Side-chain substitutions in a minibinder against a Chromobacterium AraC-type domain

A tryptophan on a beta strand, with a proline-rich loop beside it, marks one end of a largely hydrophobic site on the target, an AraC-type arabinose-binding/dimerisation domain-containing protein from Chromobacterium. The site continues along a helix to another tryptophan in a loop. Every structure and binding effect described here is computed, and none of these binders has been made or measured.

The target sequence is: MALILAGQAFDADAFDAPVIGIAADMGVHDSGRHCHQRHQLLFAAAGCITIELADTLCLLPPSRAAWIPAGTAHRALMRGVVAYRSLYFAPELPFPAPPLQVLEVNPLLREVIERMAFWPWMSRPSGSGACWRYSRGIAGG

The starting minibinder, 65 residues long, is: MREREARERFRRLRARLEREARDPVMRKLFDRFMKSVEGEEGEREIEMALSDFLIEALQYILEKR

In the starting model, the binder's third helix lays Leu50, Leu54, Ile55, Leu58 and Leu62 along the site, between target Trp119 and Trp67. Its first helix meets the target helix that carries Pro107, Leu108, Glu111 and Arg115. Each mutant is made from and compared with the current lead, the best design so far, which is initially the starting sequence.

The first mutant changes Leu62 to Ile near the end of the third helix, where leucine rests against target Trp67, Pro96, Gln101 and Leu103. Predicted affinity is about the same, so the current lead stays. Isoleucine keeps target Trp67 and Pro96 and trades the others for Phe95, while binder Ile55 and Glu63 lose contacts with the proline-rich loop. Either aliphatic shape seems acceptable here.

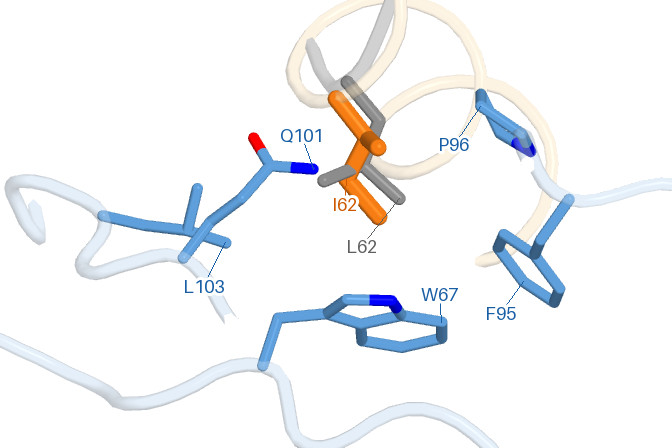
Leu62 to Ile beside target Trp67, Phe95 and Pro96, with the old side chain gray, the new one orange and target residues blue. Each close-up shows one of several predicted models, with close polar atoms joined by dashes; the text follows the consensus of the predictions, so the two can differ.

The next mutant combines Arg2 to Lys, Leu58 to Tyr and Leu62 to Tyr. Arg2 has no stable target contact, Leu58 touches target Leu41 and Phe89, and Leu62 sits by target Trp67. Predicted binding is far weaker, and no reliable bound arrangement emerges. The tyrosines may be too large or polar for these hydrophobic spots, although their effects cannot be separated.

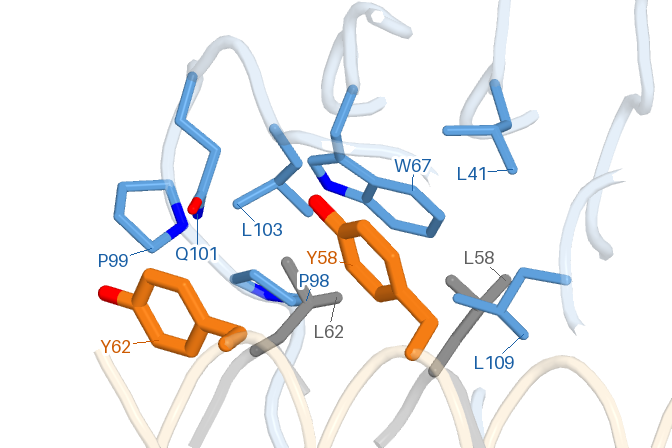
Leu58 to Tyr and Leu62 to Tyr, with target Leu41, Trp67 and Leu103.

Glu20 to Asp shortens a first-helix side chain that leans on target Pro107. Predicted affinity hardly moves, and glutamate stays. Aspartate only grazes the proline, which suggests that this contact contributes little.

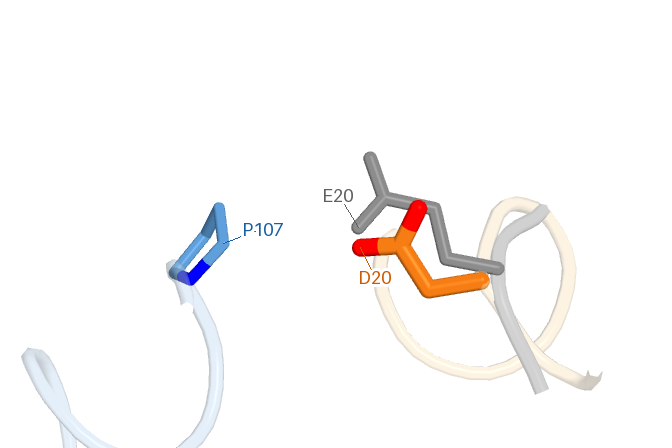
Glu20 to Asp near target Pro107, with the old binder laid onto the new pose.

Arg16 to Glu comes together with Leu62 to Lys. Arg16, on the first helix, touches target Pro107 and forms a salt bridge with target Glu111, while Leu62 occupies the patch around target Trp67. The pair is expected to reduce affinity greatly, and the binder can no longer be placed with confidence. Setting an acid opposite an acid could be costly, as could pushing lysine's charge into a hydrophobic patch.

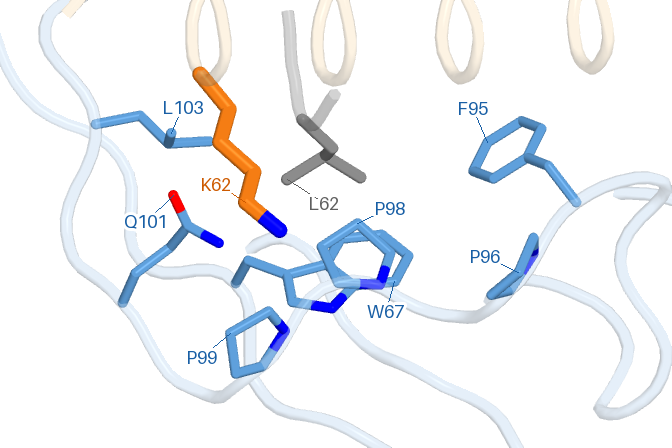
Leu62 to Lys among target Trp67, Phe95, Pro96 and Leu103.

Ala57 to Met lengthens a third-helix residue that makes no consistent contact with the target. Predicted affinity rises, and this mutant becomes the current lead. Methionine reaches target Leu108, Leu109 and Val112, while binder Leu54 gains target Leu87 and binder Leu58 gains target Leu109. The flexible, nonpolar chain probably fills space that alanine leaves empty.

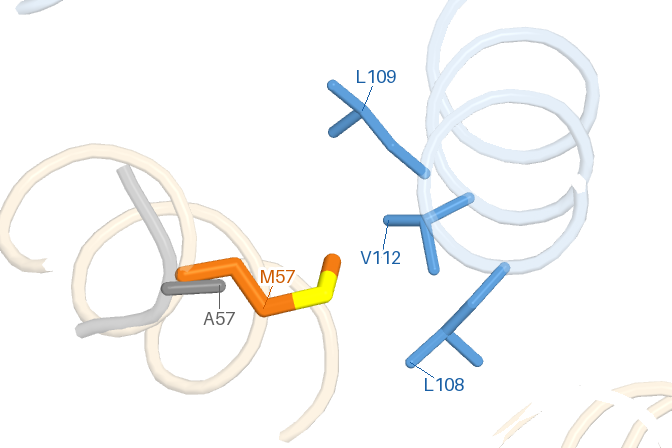
Ala57 to Met with target Leu108, Leu109 and Val112.

In the middle of the third helix, Leu54 to Phe enlarges a residue that now touches target Leu87, Phe89 and Val112. Predicted binding is weaker. The ring keeps those partners and adds target Val19, Leu41, Ile113 and Met116, but binder Phe53 loses target Leu108 and binder Leu58 loses target Leu109. The extra bulk may disturb the neighbors' fit, so a longer list of contacts need not mean a better interface.

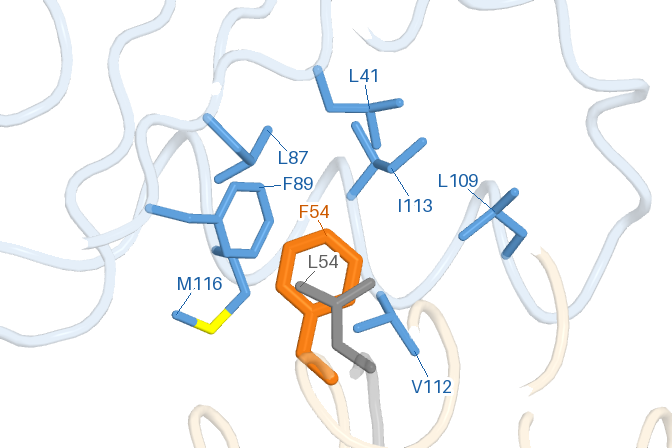
Leu54 to Phe amid target Leu87, Phe89, Val112 and Met116.

Another mutant carries Glu20 to Gln, Arg44 to Asn and Met57 to Phe. Glu20 lies against target Pro107 and Leu108, Arg44 skims target Ser123, and Met57 meets target Leu108, Leu109 and Val112. Predicted affinity falls. Gln20 and Asn44 keep the old contacts, whereas Phe57 misses target Val112, and the contacts that binder Leu54 and Leu58 gained with methionine disappear. A rigid ring plausibly fits less well, though that substitution is not tested alone.

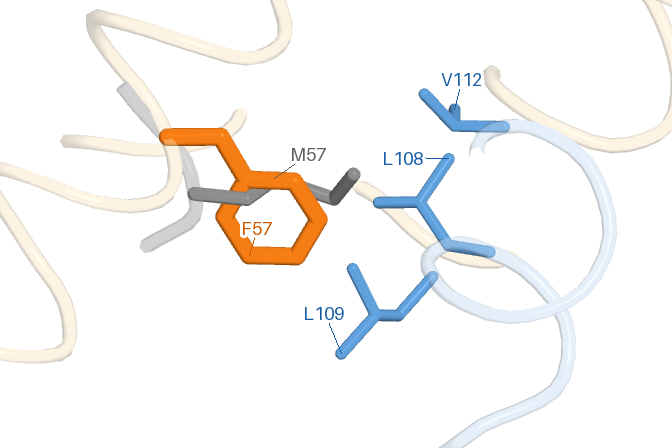
Met57 to Phe beside target Leu108, Leu109 and Val112.

Leu50 to Lys and Leu62 to Lys alter separate parts of the third helix. Leu50 covers target Val112, Arg115 and Met116, and Leu62 adjoins target Trp67 and Pro96. Predicted affinity drops steeply, leaving no trustworthy model of the complex. The likely cost is stripping water from charged groups at positions suited to hydrocarbon.

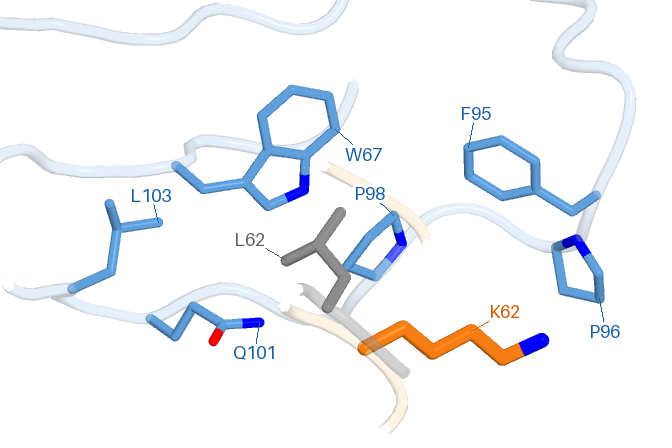
Leu62 to Lys with target Trp67, Pro96, Gln101 and Leu103.

Leu62 to Ile returns, now alongside Met57, with the leucine again touching target Trp67, Pro96, Gln101 and Leu103. Predicted binding is essentially unchanged, and the substitution is not adopted. Isoleucine gives up target Gln101 and picks up target Phe95 and Pro98, apparently an even exchange.

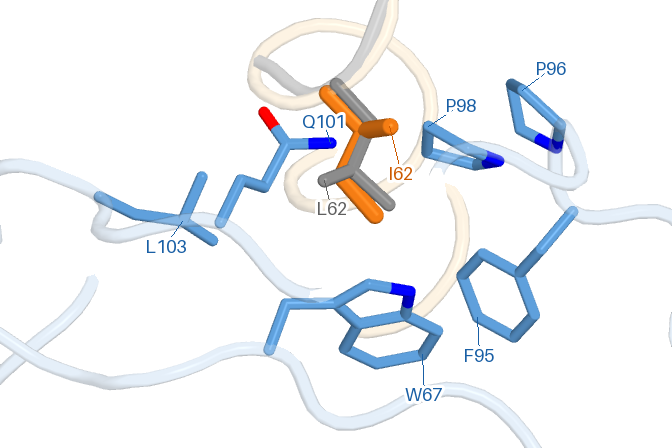
Leu62 to Ile among target Trp67, Phe95, Pro98 and Gln101.

Arg16 to Gln is paired with Leu54 to Lys. The arginine makes its salt bridge with target Glu111, and the leucine nestles against target Leu87, Phe89 and Val112. Predicted binding is much weaker, with the binder's placement too uncertain to read contacts from. A charge in the hydrophobic center is a plausible cause, though loss of the salt bridge may contribute.

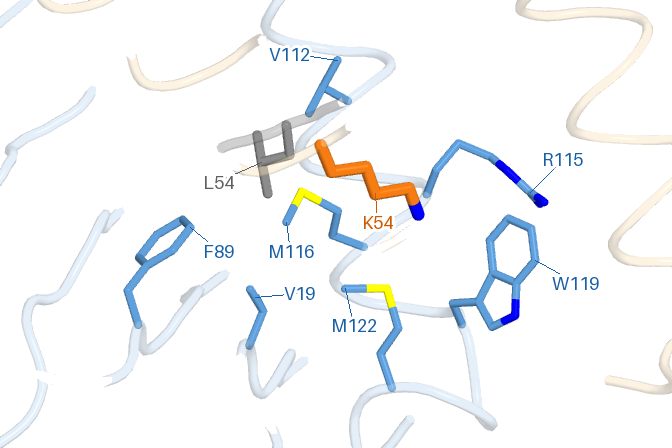
Leu54 to Lys near target Val19, Phe89, Val112 and Met116.

Ile46 to Ser and Gln59 to Ile both fall on the third helix. Ile46 brushes target Trp119, while Gln59 touches target Phe95 and hydrogen-bonds to the backbone of target Pro94. Together they are expected to reduce affinity. Ser46 has no lasting contact, Ile59 rests on target Pro94 and Phe95 without the hydrogen bond, and first-helix contacts shift. Losing either the polar link or the hydrophobic bulk at position 46 could be responsible.

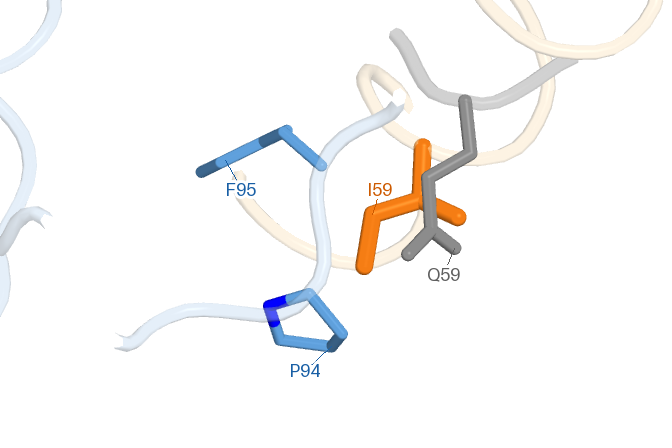
Gln59 to Ile beside target Pro94 and Phe95.

On the first helix, Arg9 to Tyr accompanies Leu17 to Ala. Arg9 sits close to the similarly charged target Arg115, and Leu17 contacts target Leu108 and Glu111. Predicted binding is stronger, and both substitutions enter the current lead. Tyr9 lies against target Arg115 and hydrogen-bonds to the backbone of target Glu111, which also gains a salt bridge from binder Arg12. Ala17 scarcely reaches target Leu108. Relief of charge repulsion is an appealing explanation, but the smaller alanine may also help the helix settle.

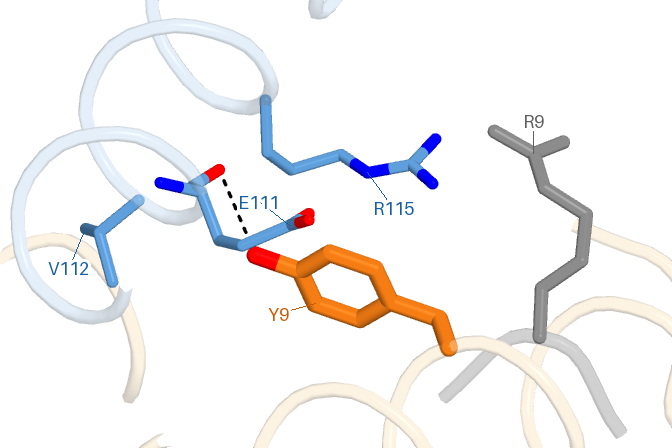
Arg9 to Tyr with target Glu111, Val112 and Arg115, the old binder overlaid on the new pose.

The following mutant joins Leu54 to Ala, Gln59 to Arg and Arg65 to Lys. Leu54 contacts target Leu87, Phe89 and Val112, Gln59 touches target Phe95, and the terminal Arg65 hydrogen-bonds to target Gln101. Predicted affinity declines. Ala54 touches only target Met116 and Lys65 disengages, although Arg59 bonds to the backbone of target Pro94 and binder Leu50 gains packing. An underfilled center may account for the result, perhaps along with the lost terminal contact.

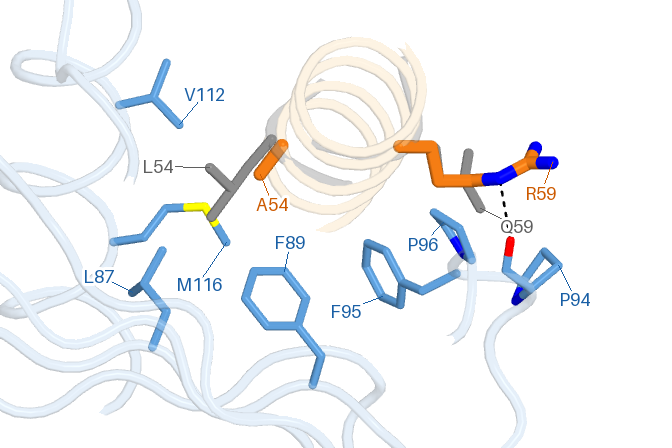
Leu54 to Ala and Gln59 to Arg, with target Phe89, Pro94, Phe95 and Met116.

Arg16 to Leu, Glu47 to His and Leu62 to Ile span both contacting helices. Arg16 touches target Pro107 and Leu108 and pairs with target Glu111. Glu47 hydrogen-bonds to target Trp119 and touches target Trp121, and Leu62 remains by target Trp67. The combination is expected to enhance affinity and becomes the current lead. Leu16 keeps arginine's partners without the salt bridge, His47 meets target Met116 and Trp119, and Ile62 contacts target Trp67, Phe95, Pro96, Pro98 and Leu103. Since Ile62 alone is neutral in earlier backgrounds, the gain may come from packing at position 16, position 47 or both.

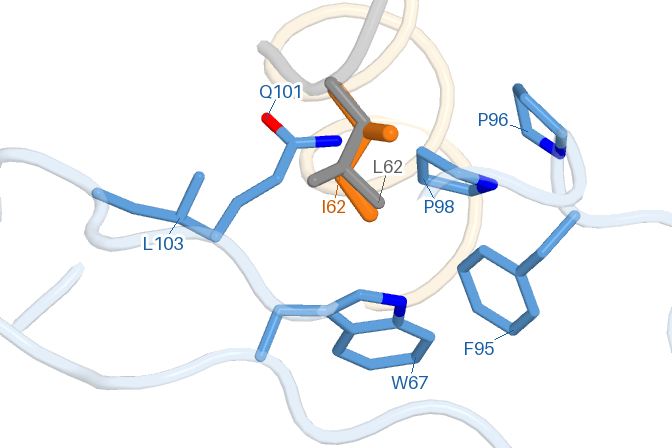
Leu62 to Ile with target Trp67, Phe95, Pro96, Pro98 and Leu103.

Glu63 to Ala removes a charge at the end of the third helix, in glancing contact with target Pro96. Predicted affinity holds about level, and the current lead is retained. Alanine touches the proline just as lightly, and binder Ile55 loses target Phe95. The glutamate side chain seems to matter little.

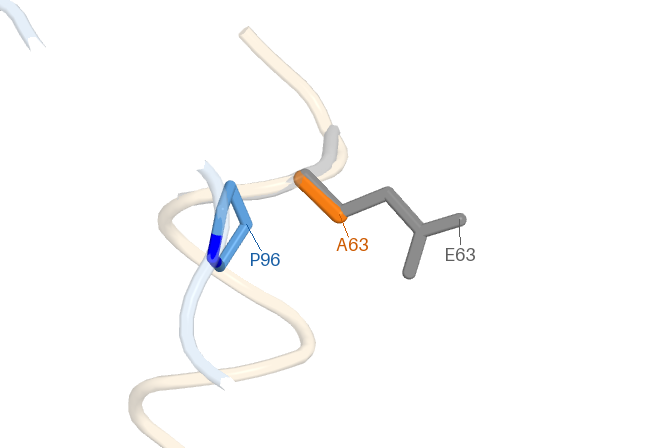
Glu63 to Ala next to target Pro96.

At the other end of that helix, Glu43 to Ser trims a residue resting on target Trp119. There is no clear change in predicted binding, so glutamate remains. Serine hardly reaches the ring, suggesting that this peripheral contact is dispensable.

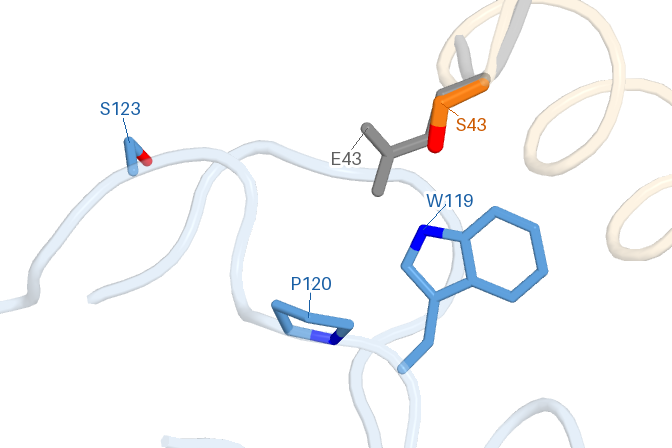
Glu43 to Ser near target Trp119, Pro120 and Ser123.

One turn along, Ile46 to Phe replaces another side chain lying against target Trp119. Predicted affinity falls. Phenylalanine loses the tryptophan and only grazes target Arg115, with some contacts shifting elsewhere. The compact, branched isoleucine apparently fits this edge better than a ring does.

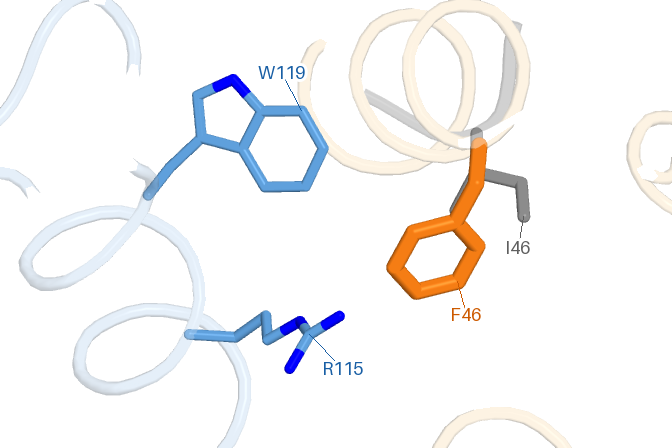
Ile46 to Phe with target Arg115 and Trp119.

Leu54 to Trp is combined with Arg65 to Gln. In the current lead, Leu54 sits on target Phe89 and Val112, and Arg65 just reaches target Gln101. Predicted binding is far weaker. Trp54 spreads across target Leu41, Leu87, Leu109, Val112, Ile113 and Met116 but loses Phe89, while Gln65 meets target Gln101 and Leu103. Binder Met57 loses target Val112, and binder Ile62 loses target Leu103. The resemblance to Phe54 suggests crowding, though the glutamine's share is unknown.

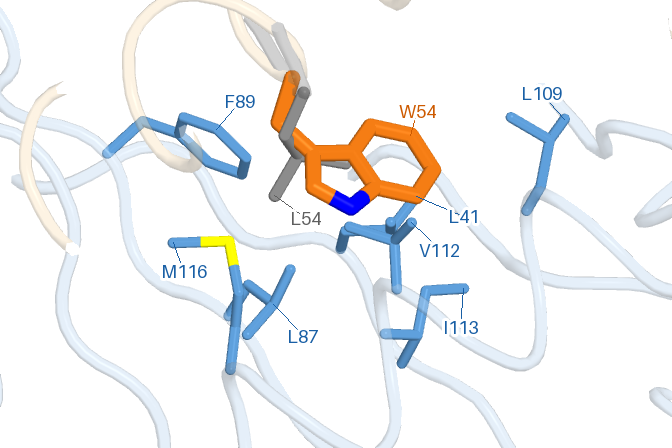
Leu54 to Trp amid target Leu41, Leu87, Phe89 and Val112.

Leu16 to Met, Arg44 to Met and Asp52 to Glu come as a set. Leu16 touches target Pro107, Leu108 and Glu111. On the third helix, Arg44 has no persistent partner and Asp52 skims target Arg136. This mutant is expected to reduce affinity. Met16 loses target Pro107, Met44 finds target Tyr134, Glu52 makes no stable contact, and binder Glu20 loses target Leu108. Looser first-helix packing is possible, but the contacts do not single out a cause.

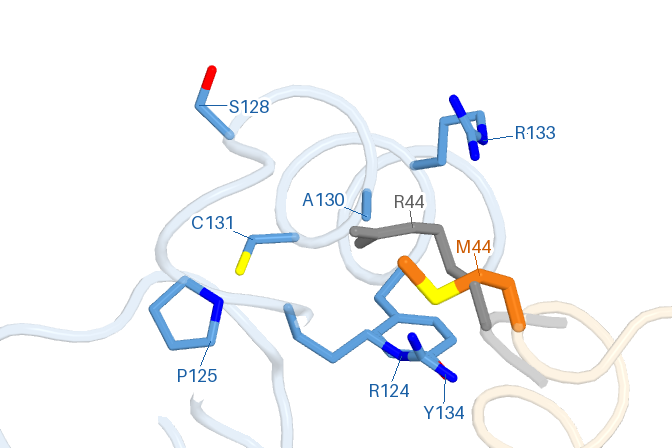
Arg44 to Met near target Arg124, Cys131 and Tyr134.

The best design overall carries Arg9 to Tyr, Leu16 in place of arginine, Leu17 to Ala, Glu47 to His, Ala57 to Met and Leu62 to Ile. Its predicted binding is far stronger than that of the starting design, and its interface is modelled with confidence.

Its sequence is: MREREAREYFRRLRALAEREARDPVMRKLFDRFMKSVEGEEGEREIHMALSDFLIEMLQYIIEKR

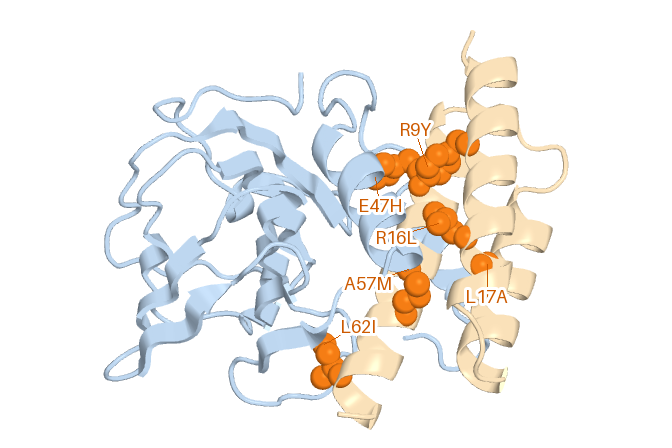
The whole final complex, with the target pale blue, the binder pale orange and side chains that differ from the start as orange spheres.

The predictions favor a binder helix with a closely fitted hydrophobic face. Binder Leu50, Leu54, Ile55 and Leu58 cover the center, around target Val19, Leu41, Phe89, Val112 and Met116. Position 54 does best with leucine, as mutants with smaller, aromatic or charged residues there all fare worse, although only phenylalanine is tested alone. Methionine at position 57, reaching target Leu109 and Val112, is the one gain traceable to a single substitution. Position 62 accepts leucine or isoleucine against target Trp67.

Around that core, the favored design places Ile46 and His47 against target Trp119 and keeps the hydrogen bond from Gln59 to the backbone of target Pro94. Its first helix offers Tyr9 to target Arg115 and Leu16 to target Pro107 and Leu108, with a small Ala17 alongside, though these residues and His47 are supported only in combinations. Binder positions 20, 43 and 63 tolerate shorter side chains. The predictions argue against lysine on the hydrophobic face and against aromatic rings at positions 46 and 54, with less direct warnings about rings at 57, 58 and 62.